# Antibody variants against GrpE

The target is the nucleotide exchange factor GrpE from Hyphomicrobiales.

Target sequence: MEGIELTDQIDEKTVDLAELASEFWKLLRNYDRVVDAAPENLKGGLIAQAKYGNRRLALILERHGMHIETFDGAPYSANLPVTAVNAEDVVGERDSVIEQTLEPAIIIGTTAIRTGRVFLRAEKSLE

Starting Fv, numbered sequentially along each chain: VH: QITLKESGPTLVKPTQTLTLTCTFSGFSLRTMYFVASWIRQPPGKALEWLALIFFSDRKTNNPSLKSRLTVTKDTSKNQVVLTMTNMDPVDTATYYCARLGVDTSGFYWGQGTLVTVSS VL: DIQMTQSPSSLSTSVGDRVTITCRASQGIKNFLAWYQQKPGKAPKLLIYEASKLQSGVASRFSGSGSGTDFTFTISSLQPEDVATYFCQQYYSRSLTFGQGTKLEIK

In silico complex, binder last:
């Protein structure tokens, strides 16, 4: 082993697929917001497109043994496969919750190969 | 120290539904990321995976048993539950629950519970 | 499903000997492979994950190597307490599968 452990060699195509999946997921999440603002006569078709996009993403990932994990509403803890983008805003707060998943975690089999990104809020009722 | 404990009946009659509970101690299913699995081992035979449940509540069942298996979680009780319908003597096995390691891809196992299916 | 074929099915050797067990996957699984030790009446114990990473608290005489489809588990110097069944497990697919096991005995 020329200075690289075998366990560090996840191939570039797998990493790229996970990144693309994350980017596509983000577009689908933003699309949902556009759907909510759309005129009522267009919502049915837009909702159907969103469902199709999500199904296609899930099926493509499934062929590679992959899936997406999201954390909206979950209590935050350090062992979650995520990075908090506003961790400094909740320093000292024991009882934080994930207000929103900004980027999903990507799982292959049972292993997270890409950590998610989340936005936290302090939960005062838990203090 | 994190531990898993399987509980439920040790003797089941053919056609009955088996319900097994895995209780986590030292680990919160509510706040900590987890992947949990049920696996069984017939006496003297190889291990057979039954089901997975993820923190996100995503579930996958062994396709050969899919219609017989239901896996759920109850984070308020810190439990993962397996339900298996229409038990048969061939289902006699030690049933394990297992969880993914905190920073690893390997599983840590409970001690297992032997379930015997007979008249 | 990804089939895991393990060999040999049993092995009898002497204390101090080097032990080698192989596991072959029916399709590429990258490095998503674990090795377990199971003693009679006990739950499996994780030894190796990511094909070659030694689990914390596991003796350094245990090692693993390989990627893709061909994997090797090695005990560098067999000890009496290593008598057990050893098996591999892939976790590349959510349909988890296990090798059939290698029963290790001492002559």
């Amino acid at each position: 082993m020329e200075g690289i452990e075998l366990t560090d060699q996840i191939d570039e195509k797998t990493v790229d697929l996970a990144e693309l999946a994350s980017e596509f997921w983000k577009l689908l999440r933003n699309y949902d917001r556009v759907v909510d603002a759309a005129p009522e006569n267009l919502k049915g078709g837009l909702i159907a497109q969103a469902k199709y996009g999500n199904r296609r993403l899930a099926l493509i990932l499934e062929r590679h043994g992959m899936h997406i994990e999201t954390f909206d509403g979950a209590p935050y803890s350090a062992n979650l496969p995520v990075t908090a983008v506003n961790a400094e805003d909740v320093v000292g707060e024991r009882d934080s919750v994930i207000e929103q998943t900004l980027e999903p975690a990507i799982i292959i089999g049972t292993t997270a190969i890409r950590t998610g990104r989340v936005f936290l809020r302090a939960e005062k009722s838990l203090e | 120290q994190i531990t898993l404990k399987e509980s439920g009946p040790t003797l089941v009659k053919p056609t009955q539904t088996l319900t097994l509970t895995c209780t986590f101690s030292g680990f919160s299913l509510r706040t900590m990321y987890f992947v949990a699995s049920w696996i069984r081992q017939p006496p003297g035979k190889a291990l057979e995976w039954l089901a997975l449940i993820f923190f996100s509540d995503r579930k996958t069942n062994n396709p050969s048993l899919k219609s017989r298996l239901t896996v759920t979680k109850d984070t308020s009780k810190n439990q993962v539950v397996l339900t298996m319908t229409n038990m048969d003597p061939v289902d006699t096995a030690t049933y394990y629950c297992a969880r993914l390691g905190v920073d690893t891809s390997g599983f840590y196992w409970g001690q297992g519970t032997l379930v015997t299916v007979s008249s | 499903d990804i089939q895991m074929t393990q060999s040999p099915s049993s092995l009898s050797t002497s204390v101090g000997d080097r032990v080698t067990i192989t596991c072959r996957a029916s399709q590429g699984i990258k490095n998503f492979l674990a090795w377990y030790q199971q003693k009679p009446g006990k739950a499996p114990k994780l030894l190796i994950y990511e094909a070659s990473k030694l689990q914390s608290g596991v003796a350094s005489r245990f090692s693993g190597s390989g990627s893709g489809t061909d994997f090797t588990f090695t005990i560098s110097s067999l000890q009496p307490e290593d008598v057990a069944t050893y098996f591999c497990q892939q976790y590349y697919s959510r349909s988890l599968t296990f090798g059939q096991g290698t029963k290790l005995e001492i002559k």

All structures and binding effects here come from computation, not measurement.

## VL Y91T/R94A

VL Tyr91 grazes target residues 108–111, while VL Arg94 forms a salt bridge with target Glu62 and contacts His67 and Gly109. Is predicted binding impaired by Y91T/R94A?

Result: Yes, severely, so the starting design remains the template. The mutant cannot be placed reliably on the target, leaving the cause unclear and neither change singled out.

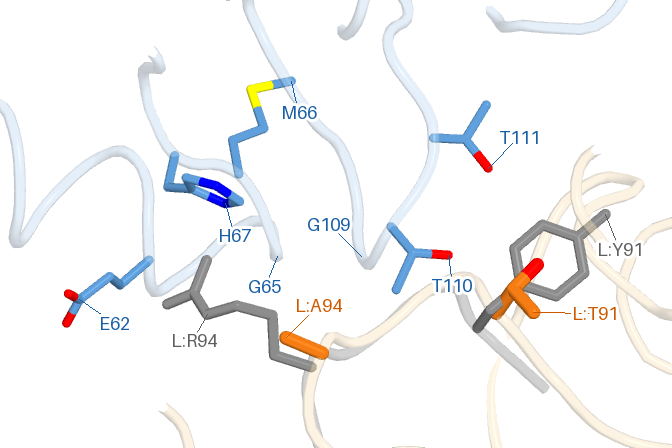
VL Y91T/R94A near target Glu62, His67 and Gly109, with old side chains gray, new ones orange and target residues blue. Throughout, dashed lines are the polar contacts of just the one model drawn; the text counts only contacts that most of the models share.

## VH Y33W/D103N

VH Tyr33 lies against target Phe71, Asn79, Leu80 and Pro81; VH Asp103 has no stable contact. Could Y33W/D103N boost predicted affinity?

Result: Yes, a large boost is predicted, and this mutant becomes the template. VH Trp33 gives up target Asn79 but reaches Glu69 and Ile107, while VH Asn103 only brushes the target. The larger ring may fill this mostly nonpolar patch better, although the two changes are not separated.

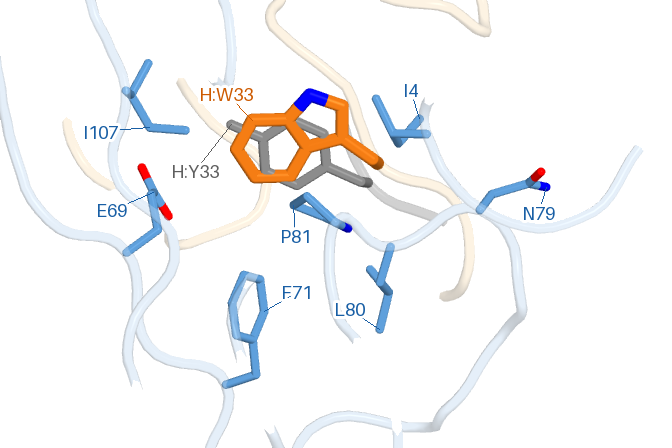
VH Y33W among target Glu69, Phe71, Leu80, Pro81 and Ile107.

## VH R30Y/F107I

VH Arg30 rests on target Pro75, and VH Phe107 has no lasting contact in this template. What does R30Y/F107I do to the modelled interaction?

Result: Nothing notable; it holds, and the template stays. VH Tyr30 also meets target Pro75, and VH Ile107 finds no partner. The proline contact apparently needs no particular charge.

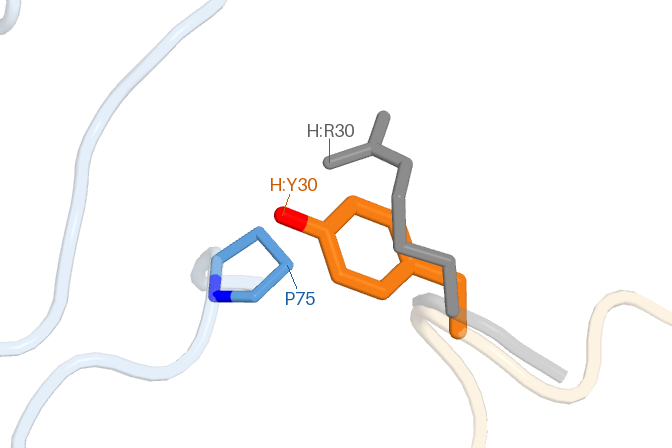
VH R30Y beside target Pro75.

## VL N31K/R94P

VL Asn31 hydrogen-bonds to target Gln9, and VL Arg94 bonds to target Glu62 and His67. Might N31K/R94P be expected to bind more poorly?

Result: Yes, poorer binding is expected, and the template is kept. VL Lys31 and Pro94 still touch target Gln9 and Gly109 respectively, but those polar bonds disappear. Their loss, or proline's constraint on the loop, could be responsible.

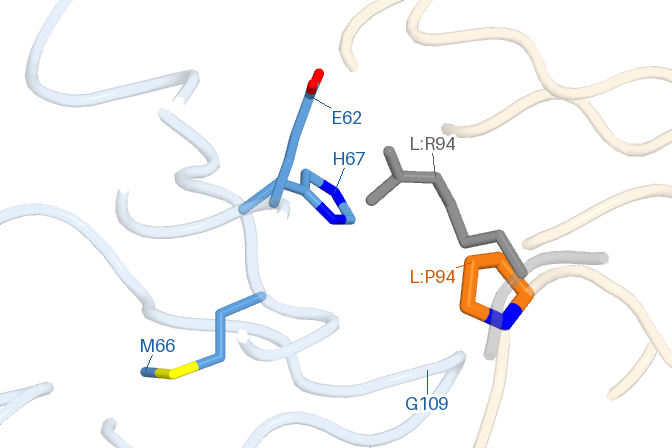
VL R94P near target Glu62, His67 and Gly109.

## VH M32S and VL K30E

VH Met32 contacts target Asn79; VL Lys30 forms a salt bridge with target Asp11 and touches Thr14. Is predicted binding impaired by M32S/K30E?

Result: Not at all; it is enhanced, making this the template. VL Glu30 hydrogen-bonds to target Thr14 and the Asp11 backbone, despite the nearby like charge. VH Ser32 makes little contact, but neighbouring VH Trp33 gains hydrogen bonds to target Glu69 and the Asn79 backbone. Either site might supply the benefit.

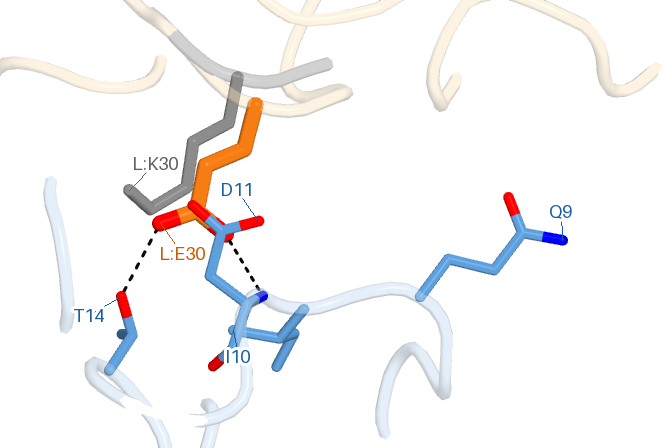
VL K30E beside target Asp11 and Thr14.

## VH R58Y

VH Arg58 pairs with the charge of target Glu62 and leans on His67. Could R58Y boost predicted affinity?

Result: No, modelled binding stays about level, and the template stands. VH Tyr58 hydrogen-bonds to target Glu62 and still meets His67, suggesting that a neutral donor can replace the salt bridge.

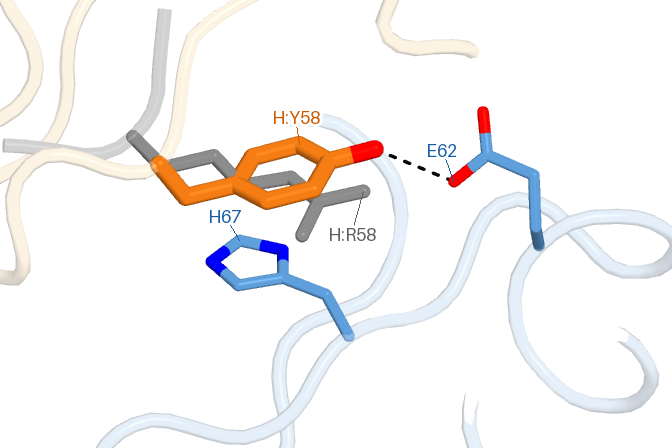
VH R58Y with target Glu62 and His67.

## VH F55M and VL R94A

VH Phe55 covers target Phe71, Ala74 and Leu80; VL Arg94 bonds to target Glu62, Gly65 and His67. What does F55M/R94A do to the computed interaction?

Result: It holds roughly steady, and neither change is adopted. VH Met55 retains only target Leu80, and VL Ala94 just skims target Gly109. The contacts do not explain this tolerance, but the arginine's bonds appear dispensable here.

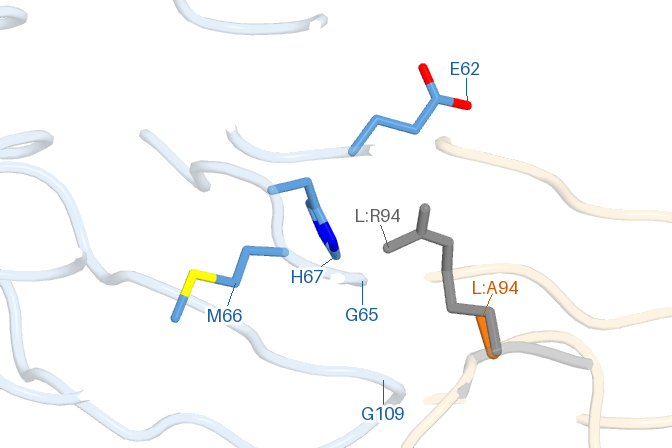
VL R94A near target Glu62, Gly65, His67 and Gly109.

## VH F55I and VL Y91L

VH Phe55 sits against target Phe71, Ala74 and Leu80, while VL Tyr91 lightly touches target residues 108–111. Might F55I/Y91L be expected to bind more poorly?

Result: Yes, far poorer binding is expected, so the template stays. Both new side chains make scant contact, and VH Trp33 loses its hydrogen bonds to the target. Both mutants replacing VL Tyr91 fare very badly, so its ring may support the binding loops, though branched VH Ile55 could also fit poorly.

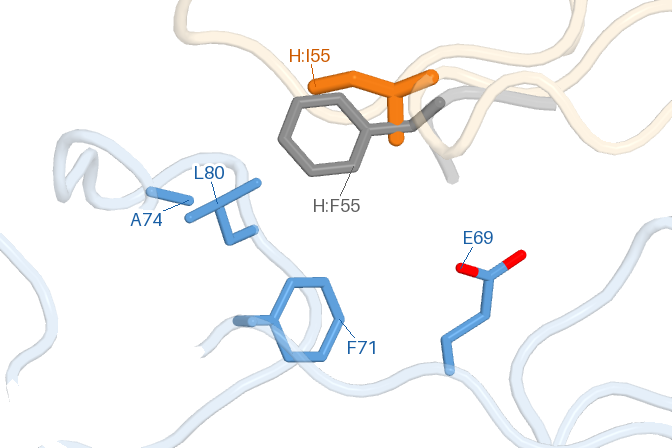
VH F55I near target Phe71, Ala74 and Leu80.

## VH W33L

VH Trp33 contacts target Glu69, Leu80, Pro81 and Ile107, with hydrogen bonds to Glu69 and Asn79. Is predicted binding impaired by W33L?

Result: Yes, it is impaired, and the template keeps tryptophan. VH Leu33 holds no steady contact. Being nonpolar seems insufficient: leucine lacks the indole's breadth and hydrogen-bond donor.

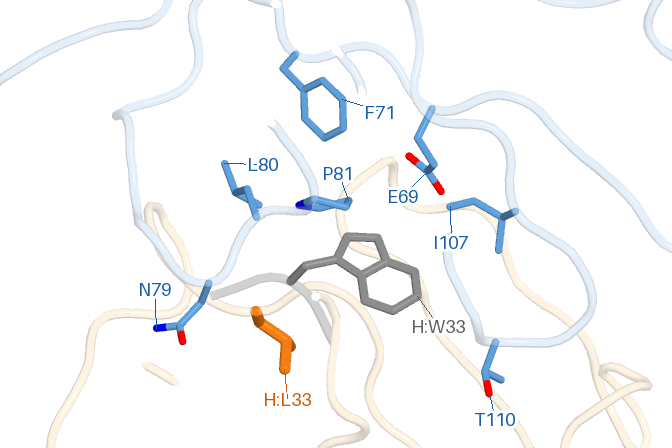
VH W33L among target Glu69, Asn79, Leu80, Pro81 and Ile107.

## VH F54H

VH Phe54 lies across target His67, Glu69 and Thr110. Could F54H boost predicted affinity?

Result: No, reduced binding is predicted, and the change is dropped. VH His54 only grazes these residues, probably because its smaller, more polar ring fills the space less well.

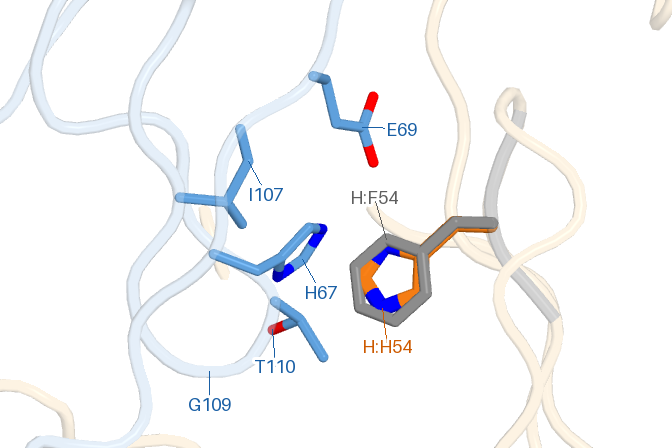
VH F54H near target His67, Glu69 and Thr110.

## VH L100S

VH Leu100, in CDR-H3, scarcely reaches target Thr110. What does L100S do to the modelled interaction?

Result: It tightens it, and this mutant becomes the template. VH Ser100 itself makes little contact. Elsewhere some contacts fade, while VH Phe54, Val102 and Phe107 gain contacts with target Ile107, Leu80 and Thr110 respectively. The smaller residue may let its neighbours settle against the target.

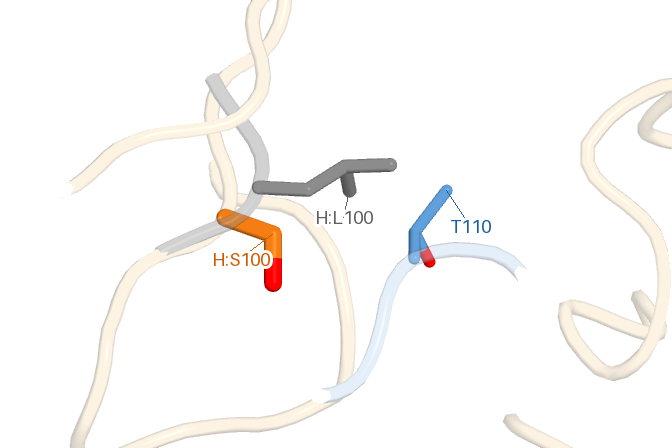
VH L100S beside target Thr110.

## VH V102L and VL S52H

VH Val102 touches target Leu80 and Pro81; VL Ser52 has no consistent partner. Might V102L/S52H be expected to bind more poorly?

Result: No; predicted binding is similar, and the template is unchanged. VH Leu102 adds target Asn79, and VL His52 brushes target Gln9, additions perhaps too small to matter.

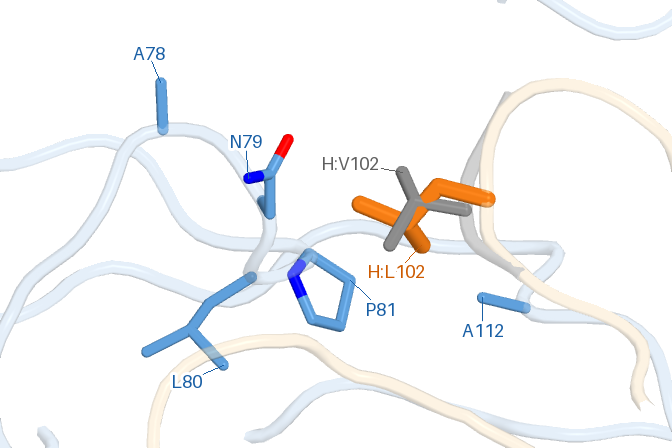
VH V102L near target Asn79, Leu80 and Pro81.

## VH F54W/R58Y

VH Phe54 now meets target His67, Ile107 and Thr110, and VH Arg58 engages target Glu62 and His67. Is predicted binding impaired by F54W/R58Y?

Result: Yes, greatly, so the template stays. VH Trp54 trades target Ile107 for Glu69, VH Tyr58 hydrogen-bonds to target Glu62, and VH Trp33 loses packing against target Glu69 and Phe71. Since R58Y alone is tolerated in an earlier template, crowding by the new tryptophan is the likelier cause, though the changes may interact.

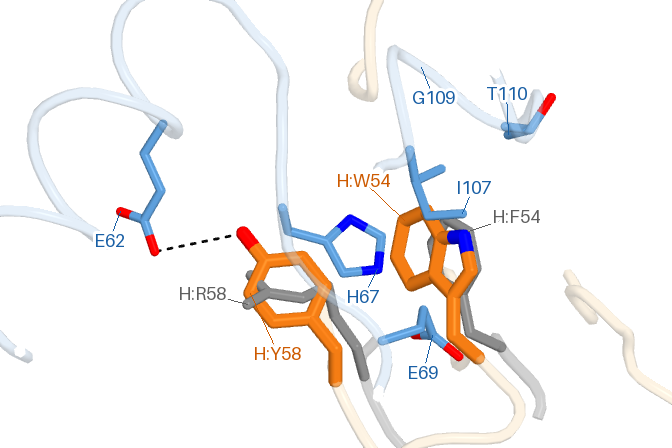
VH F54W/R58Y near target Glu62, His67, Glu69, Ile107 and Thr110.

## VH R30H/R58K

VH Arg30 now just skims target Pro75, while VH Arg58 keeps its salt bridge to target Glu62 and its contact with His67. Could R30H/R58K boost predicted affinity?

Result: No, computed binding stays about level, and the template stands. VH His30 rests on target Pro75; VH Lys58 retains target His67 without the salt bridge, which again seems optional.

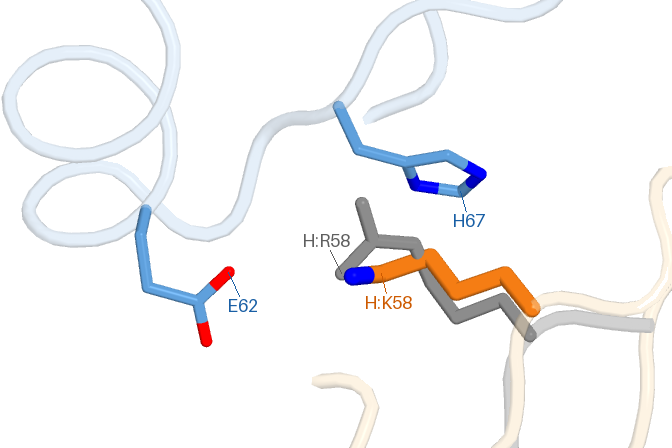
VH R58K with target Glu62 and His67.

## The best design and what the predictions favor

The best design carries VH M32S/Y33W/L100S/D103N and VL K30E, and is predicted to bind far better than the start.

Final sequence: VH: QITLKESGPTLVKPTQTLTLTCTFSGFSLRTSWFVASWIRQPPGKALEWLALIFFSDRKTNNPSLKSRLTVTKDTSKNQVVLTMTNMDPVDTATYYCARSGVNTSGFYWGQGTLVTVSS VL: DIQMTQSPSSLSTSVGDRVTITCRASQGIENFLAWYQQKPGKAPKLLIYEASKLQSGVASRFSGSGSGTDFTFTISSLQPEDVATYFCQQYYSRSLTFGQGTKLEIK

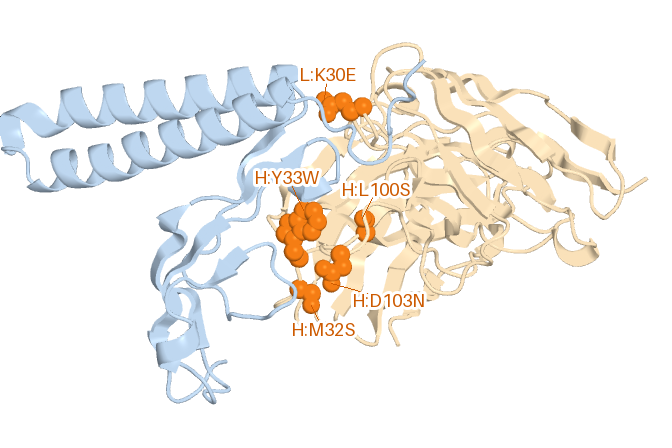
The final complex, with the target pale blue, the binder pale orange and changed side chains as orange spheres.

The predictions favor an aromatic core: tryptophan at VH 33 spanning target Glu69, Phe71, Leu80, Pro81 and Ile107, and phenylalanine at VH 54 against target His67, Ile107 and Thr110. They prefer small serine to leucine at VH 100, and favor VH Ser32 with VL Glu30 as a pair. VL Tyr91 appears worth keeping; in the final model it and VL Tyr92 make backbone hydrogen bonds to target Thr110 and Gly109.

VH 30 and 58 accept varied side chains, and neither salt bridge to target Glu62 appears individually essential. The predictions argue against leucine at VH 33 and histidine at VH 54. On the less certain evidence of paired changes, they also disfavor tryptophan at VH 54, replacing VL Tyr91, and combining VL Lys31 with Pro94.